A binder for this site on a putative transcriptional regulator from Marinitoga had to recognize a largely polar, helical surface. Acidic side chains lay among lysines, asparagines and histidines, with little hydrophobic surface between them. Covering such groups strips away their water, a cost that must be repaid with well-placed hydrogen bonds and matching charges.

Target sequence: MDNCDLLADIFKALSHPTRLRILKILNNKECNILEISEKLGLTQSSISQHIKILEDVGLIKKEKVGNIVYCELKYPHIFELFDDAKNIIHSELKSAHSIINNE

Starting nanobody (VHH): QVQLVESGGGSVQPGGSLRLSCVVSGYTISKGAMGWFRQVPGKGLEWVSGIRGSTGRKYYADSVKGRFTISQDNAKNTVYLQMNSLKPEDTAMYYCAAGEYLSYDPDLYHYWGKGTQVTVSS

Modelled complex:
Amino acid sequence: MDNCDLLADIFKALSHPTRLRILKILNNKECNILEISEKLGLTQSSISQHIKILEDVGLIKKEKVGNIVYCELKYPHIFELFDDAKNIIHSELKSAHSIINNE
Amino acid sequence: QVQLVESGGGSVQPGGSLRLSCVVSGYTISKGAMGWFRQVPGKGLEWVSGIRGSTGRKYYADSVKGRFTISQDNAKNTVYLQMNSLKPEDTAMYYCAAGEYLSYDPDLYHYWGKGTQVTVSS
Repeated sequence: MDNCDLLADIFKALSHPTRLRILKILNNKECNILEISEKLGLTQSSISQHIKILEDVGLIKKEKVGNIVYCELKYPHIFELFDDAKNIIHSELKSAHSIINNE
Repeated sequence: QVQLVESGGGSVQPGGSLRLSCVVSGYTISKGAMGWFRQVPGKGLEWVSGIRGSTGRKYYADSVKGRFTISQDNAKNTVYLQMNSLKPEDTAMYYCAAGEYLSYDPDLYHYWGKGTQVTVSS
């Protein structure tokens, strides 16, 4: 692919468990920083840093309503990547069990 | 409590058509993944088709491509399988399944219907 640098930026943004959990939360509804902080048990400062990373690559967008900033998914099809990754993980686990149990 | 209820099965001649419905309660189909599986007695489950609820992207097993169409109606929280040009080898119990991830592997689906029988014979 001619744009492997851009592709890598997306994968780097996805390569943190907290950011994956943030995306799953936003799949249910838009949320402000406080709501995400409470759901994940992390500081608002930490969540804000993760949100910035996701926003910089275009996976989420922010909207200010009064003094509150809400986050929402920009591209719901990101979960097709989650599907593919989960199927790879599951296939590897099944293969490892088969090797161990192959008698 | 999550419930999946299939309907629309029956007996048809080869070349006929049926439309299966899967009415879902307690689970929002637009937030997850839905699959159709089928089973002949004494055999394992065979993946037939799937849909990623958030995008509507559709997937088909090679054996049904061009003949079957999966679709969703988010307002009714219902998934459909339109089955055209039916063959005797399509005879099976058809199940709908729901889970967080779209997969051809039944192990990744958490919720299952009781199934609806499809019989294709002359």

Every structure and binding outcome described here was predicted by computer, and none was measured. Numbering is sequential along each chain. Each mutant was compared with the baseline, the best design up to that point. Substituted residues always belong to the binder, and the residues they contact belong to the target.

## Mutant 1: Y59->F, Y104->V, L108->P

Y59 in CDR2 only grazed the target's E80. In CDR3, Y104 brushed N87 and S91, while L108 rested against K86 and H90. The combination was predicted to be deleterious, and the starting design was kept. No reliable binding mode emerged. Proline may have distorted CDR3, but its effect could not be separated from the others.

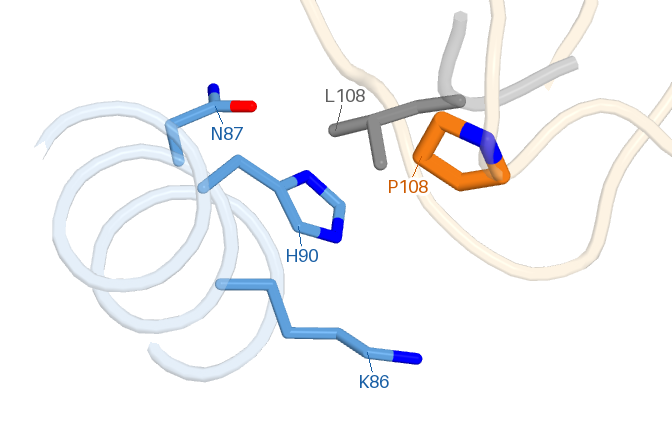
L108->P beside target K86, N87 and H90, with the old side chain in gray, the new one in orange and target residues in blue. Here and below, any dashes link polar atoms that lie close in one sampled model; the text follows the consensus of the predictions, so the two can differ.

## Mutant 2: D105->Y

D105 in CDR3 lay against H90, hydrogen-bonded to it and formed a salt bridge with K94. Tyrosine was predicted to be beneficial and entered the baseline. It packed along H90, S91 and K94 and hydrogen-bonded to S91, while the binder's D107 gained a hydrogen bond to H90. Broader coverage of the helix probably outweighed the lost charge pair.

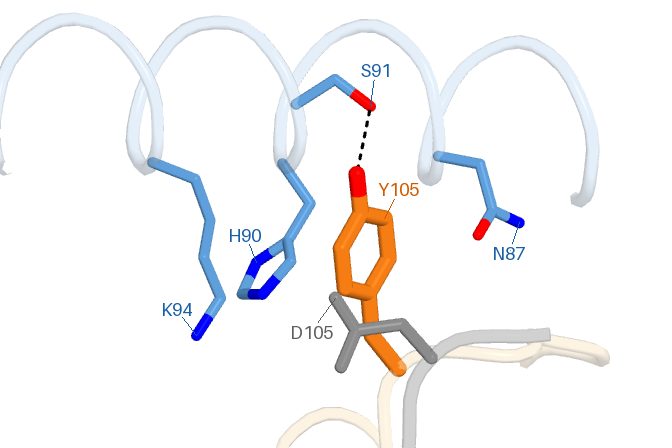
D105->Y beside target H90, S91 and K94.

## Mutant 3: T55->S

T55 in CDR2 touched P76 and H77 and hydrogen-bonded to E80. Predicted to be beneficial, the substitution was carried forward. Serine kept the H77 and E80 interactions, and the binder's S54 gained a hydrogen bond to the P76 backbone. Removing threonine's methyl group may have let the loop settle more comfortably.

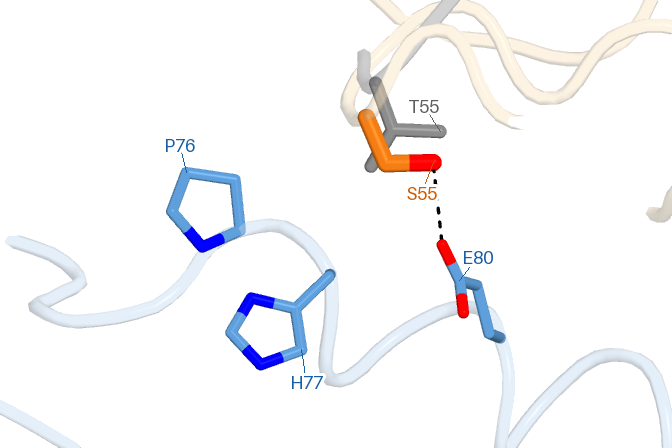
T55->S beside target P76, H77 and E80.

## Mutant 4: Y59->W, L108->Y

Y59 had scant contact with E80, whereas L108 sat against K86 and H90. Enlarging both was predicted to be strongly deleterious, so neither change was kept.

W59 reached N87, and Y108 retained leucine's partners while adding a hydrogen bond to the K86 backbone. Elsewhere in the binder, however, R57 switched its salt bridge from E80 to D84, Y105 lost its packing against S91, and D107 lost a salt bridge with K94. The added bulk may have shifted the whole interface.

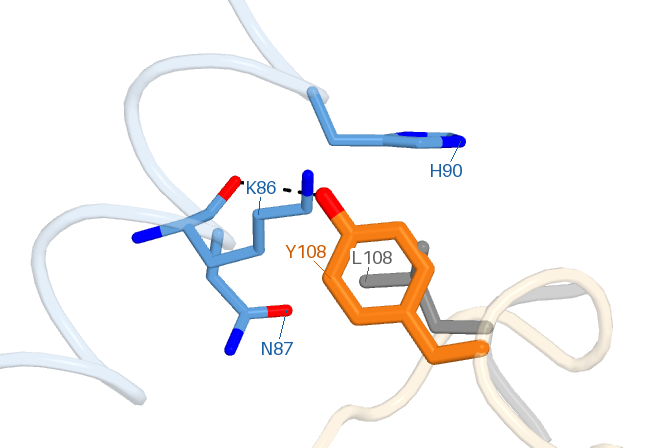
L108->Y beside target K86, N87 and H90.

## Mutant 5: S55->G

S55 contacted H77 and hydrogen-bonded to E80. Glycine was predicted to be neutral, and serine stayed. G55 hardly reached either partner, and the binder's R57 traded E80 for D84 in its salt bridge. The hydroxyl thus seemed dispensable, consistent with serine having helped by being smaller than threonine.

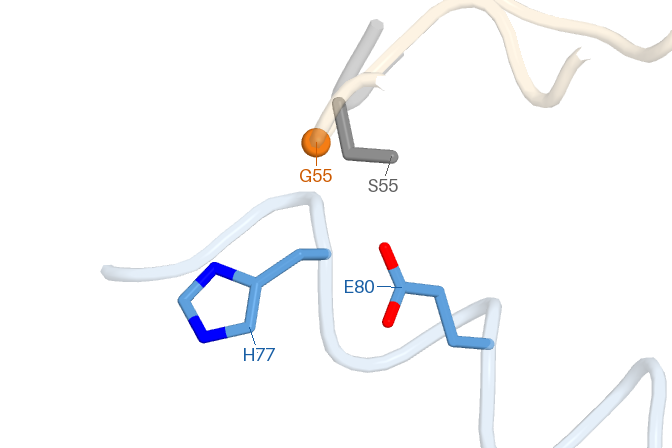
S55->G beside target H77 and E80.

## Mutant 6: R52->W

R52 in CDR2 lay against F79 and formed a salt bridge with D83. This substitution was predicted to be strongly deleterious and was dropped. The mutant could not be placed confidently on the target. Tryptophan offered no positive charge for D83, and its rigid ring probably fitted poorly.

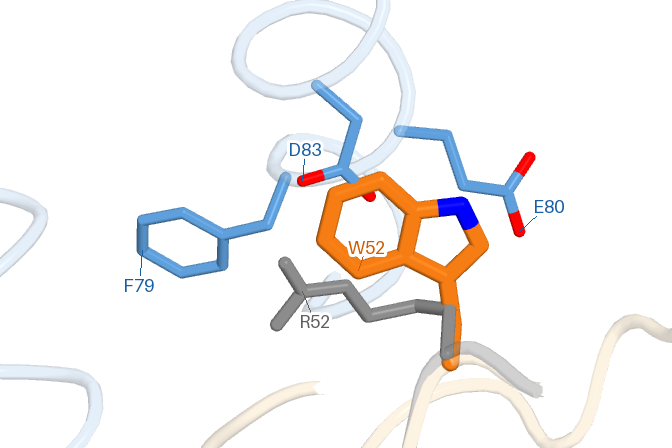
R52->W overlaid on the baseline's pose, near target F79, E80 and D83.

## Mutant 7: S103->R

S103 in CDR3 hydrogen-bonded to N87. A strongly deleterious effect was predicted for arginine, leaving the baseline unchanged. No dependable complex was obtained, possibly because so long a side chain had no room where the loop approached the helix.

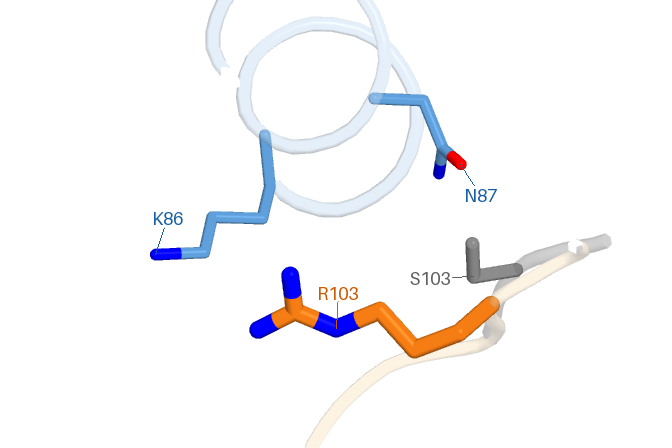
S103->R overlaid on the baseline's pose, near target K86 and N87.

## Mutant 8: S54->H

S54 in CDR2 hydrogen-bonded to the backbone of P76. Histidine was predicted to be deleterious and was not adopted. Its ring leaned on P76 without making that bond, suggesting that packing alone was a poor replacement for a polar contact here.

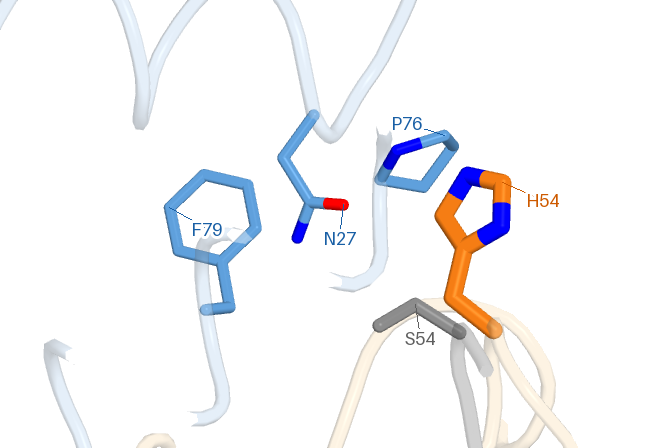
S54->H beside target N27, P76 and F79.

## Mutant 9: S54->N, Y59->K

S54 again started with its bond to the P76 backbone, and Y59 with its marginal contact with E80. The pair was predicted to be beneficial, and both joined the baseline.

N54 hydrogen-bonded to N27 while resting on P76. K59 only skimmed D84, and the binder's R57 moved its salt bridge from E80 to D84. Either the new hydrogen bond or the extra positive charge near the acidic patch could have helped, as neither substitution was tested alone.

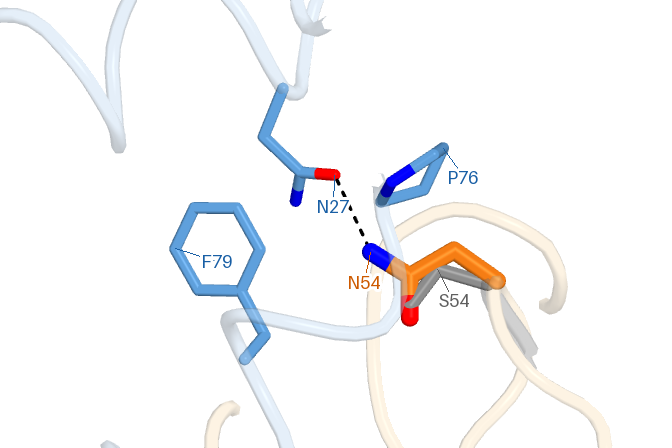
S54->N beside target N27, P76 and F79.

## Mutant 10: P106->E

P106 in CDR3 had no consistent contact with the target. Its replacement was predicted to be strongly deleterious, and proline was retained. The mutant's binding mode was uncertain, and no direct contact explained the result. Proline may have held the loop in the shape its neighbors needed.

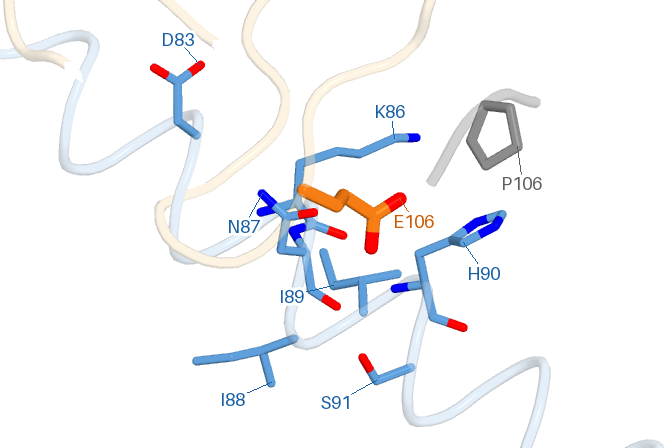
P106->E overlaid on the baseline's pose, with target residues including K86, N87 and H90.

## Mutant 11: K31->Y, S55->N, R57->Y

K31 in CDR1 hydrogen-bonded through its backbone to N27, and also touched N28 and bonded to that residue's backbone. S55 contacted H77 and hydrogen-bonded to E80, while R57 lay across E80 and paired with D84. Together the substitutions were predicted to be deleterious, and all were discarded.

The bond to the N28 backbone, the H77 packing and the D84 salt bridge disappeared. These losses apparently outweighed new contacts from binder N54 to P76 and binder D107 to H90, though no single substitution could be blamed.

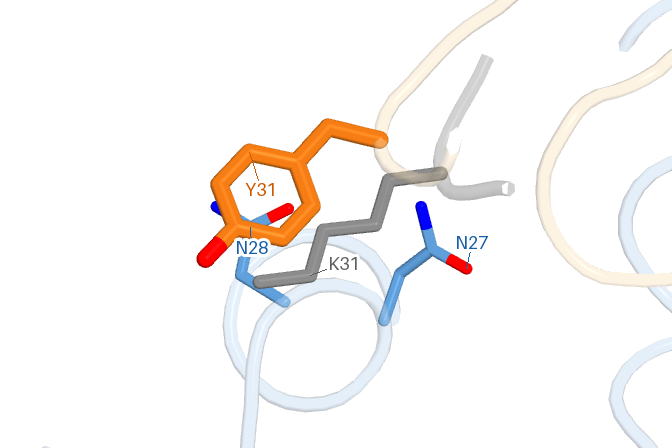
K31->Y beside target N27 and N28.

## Mutant 12: D107->N

D107 in CDR3 hydrogen-bonded to H90 and formed a salt bridge with K94. The amide was predicted to be deleterious, so aspartate remained. N107 kept the H90 bond but lost the salt bridge, and the binder's Y105 no longer packed against S91. Since the two side chains are similar in shape, the charge was probably what mattered.

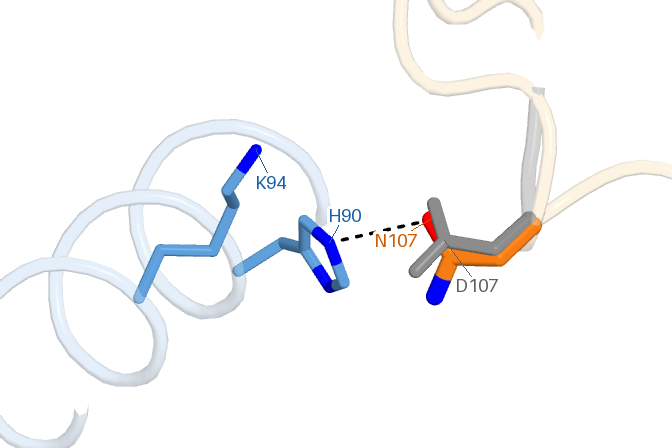
D107->N beside target H90 and K94.

## Mutant 13: N54->R, Y105->E, L108->G

N54 engaged N27 and P76, Y105 covered H90, S91 and K94, and L108 contacted K86 and H90. This mutant was predicted to be strongly deleterious and was set aside. It had no convincing position on the target. Loss of packing around H90 was a plausible cause, although arginine could also have disturbed CDR2.

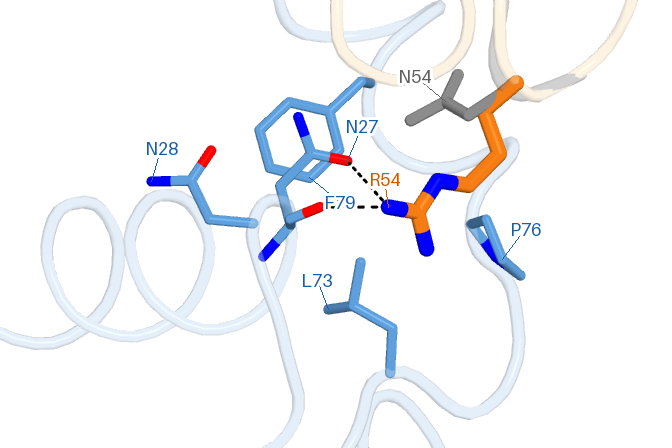
N54->R beside target N27, N28, P76 and F79.

## Mutant 14: G32->Y, Y104->D, H110->Q

Neither G32 in CDR1 nor H110 in CDR3 made lasting contact with the target, and Y104 only brushed N87 and S91. The set was predicted to be beneficial and became part of the baseline. Y32 lightly touched N27 and N28, D104 grazed N87, and Q110 still had no stable partner. These contacts did not explain the gain or show which substitution produced it.

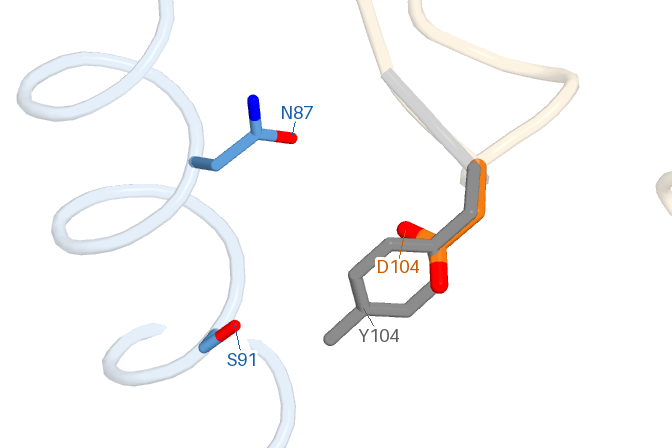
Y104->D beside target N87 and S91.

## Mutant 15: Y105->R

Y105 lay along H90, S91 and K94 and hydrogen-bonded to S91. Arginine here was predicted to be strongly deleterious, and the baseline stood. R105 kept only the H90 packing and brought a positive charge close to K94. The binder's D107 lost its salt bridge with K94, and its R52 came away from F79. Charge repulsion probably compounded the loss of the ring.

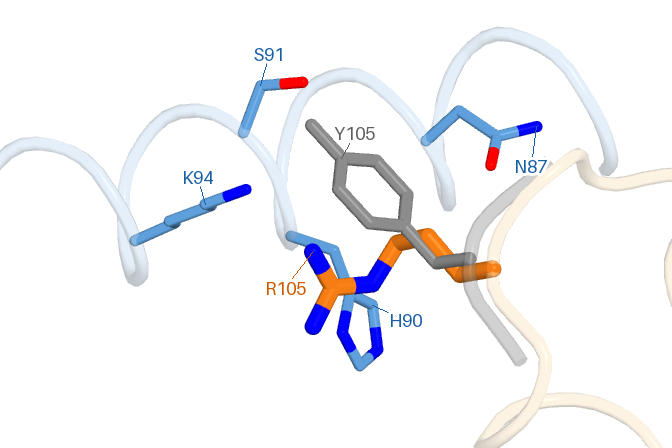
Y105->R beside target H90, S91 and K94.

## Mutant 16: R52->V, S103->N

R52 contacted F79 and paired with D83, while S103 hydrogen-bonded to N87. Predicted to be strongly deleterious, the pair was rejected. The complex could not be modelled with confidence. Both positions had already resisted other replacements, so the missing charge, crowding near N87 or both may have been responsible.

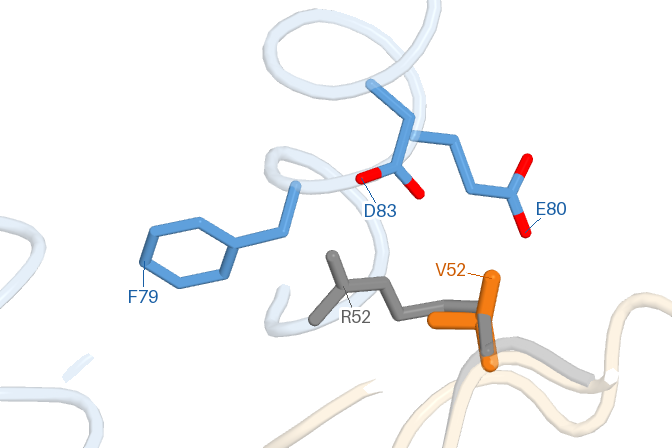
R52->V overlaid on the baseline's pose, near target F79, E80 and D83.

## The resulting design

Mutant 14 was the best design overall, carrying G32->Y, S54->N, T55->S, Y59->K, Y104->D, D105->Y and H110->Q. It was predicted to be far better than the starting nanobody, and its interface was modelled with confidence.

Final sequence: QVQLVESGGGSVQPGGSLRLSCVVSGYTISKYAMGWFRQVPGKGLEWVSGIRGNSGRKKYADSVKGRFTISQDNAKNTVYLQMNSLKPEDTAMYYCAAGEYLSDYPDLYQYWGKGTQVTVSS

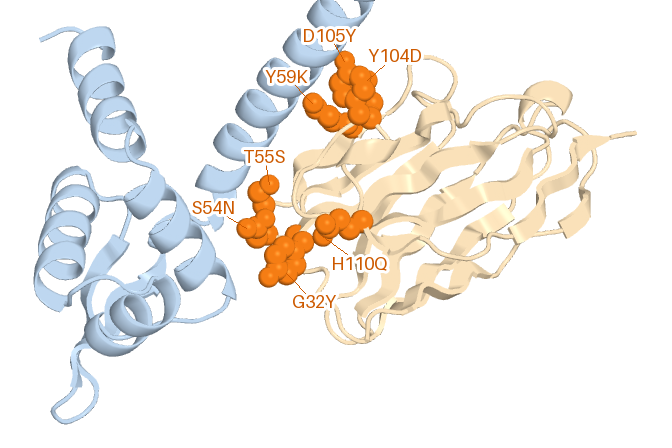
The final complex, with the target in pale blue, the binder in pale orange and side chains that differ from the start as orange spheres.

## What the target wants from a binder

The predictions favored a CDR3 that combined packing with matched charge around target H90 and K94. In the binder, this meant tyrosine at 105, a negative charge at 107, a small hydrogen-bonding residue at 103 and proline at 106. Leucine at 108 also seemed preferred, though it was changed only in combinations. Binder E100, Y101 and L102 engaged target K24, F82, D83, K86 and N87 but were never varied.

In CDR2, the predictions favored arginine at 52 against target F79 and D83, a compact hydrogen-bonding residue at 54 and a small one at 55. Positive charge at 57 and 59 suited the acidic patch at target E80 and D84, on less direct evidence. The changes to avoid were bulk at 103, positive charge beside target K94, and loss of the loop's proline or of the salt bridges from 52 and 107. Larger side chains that gained local contacts at the expense of existing ones were also disfavored.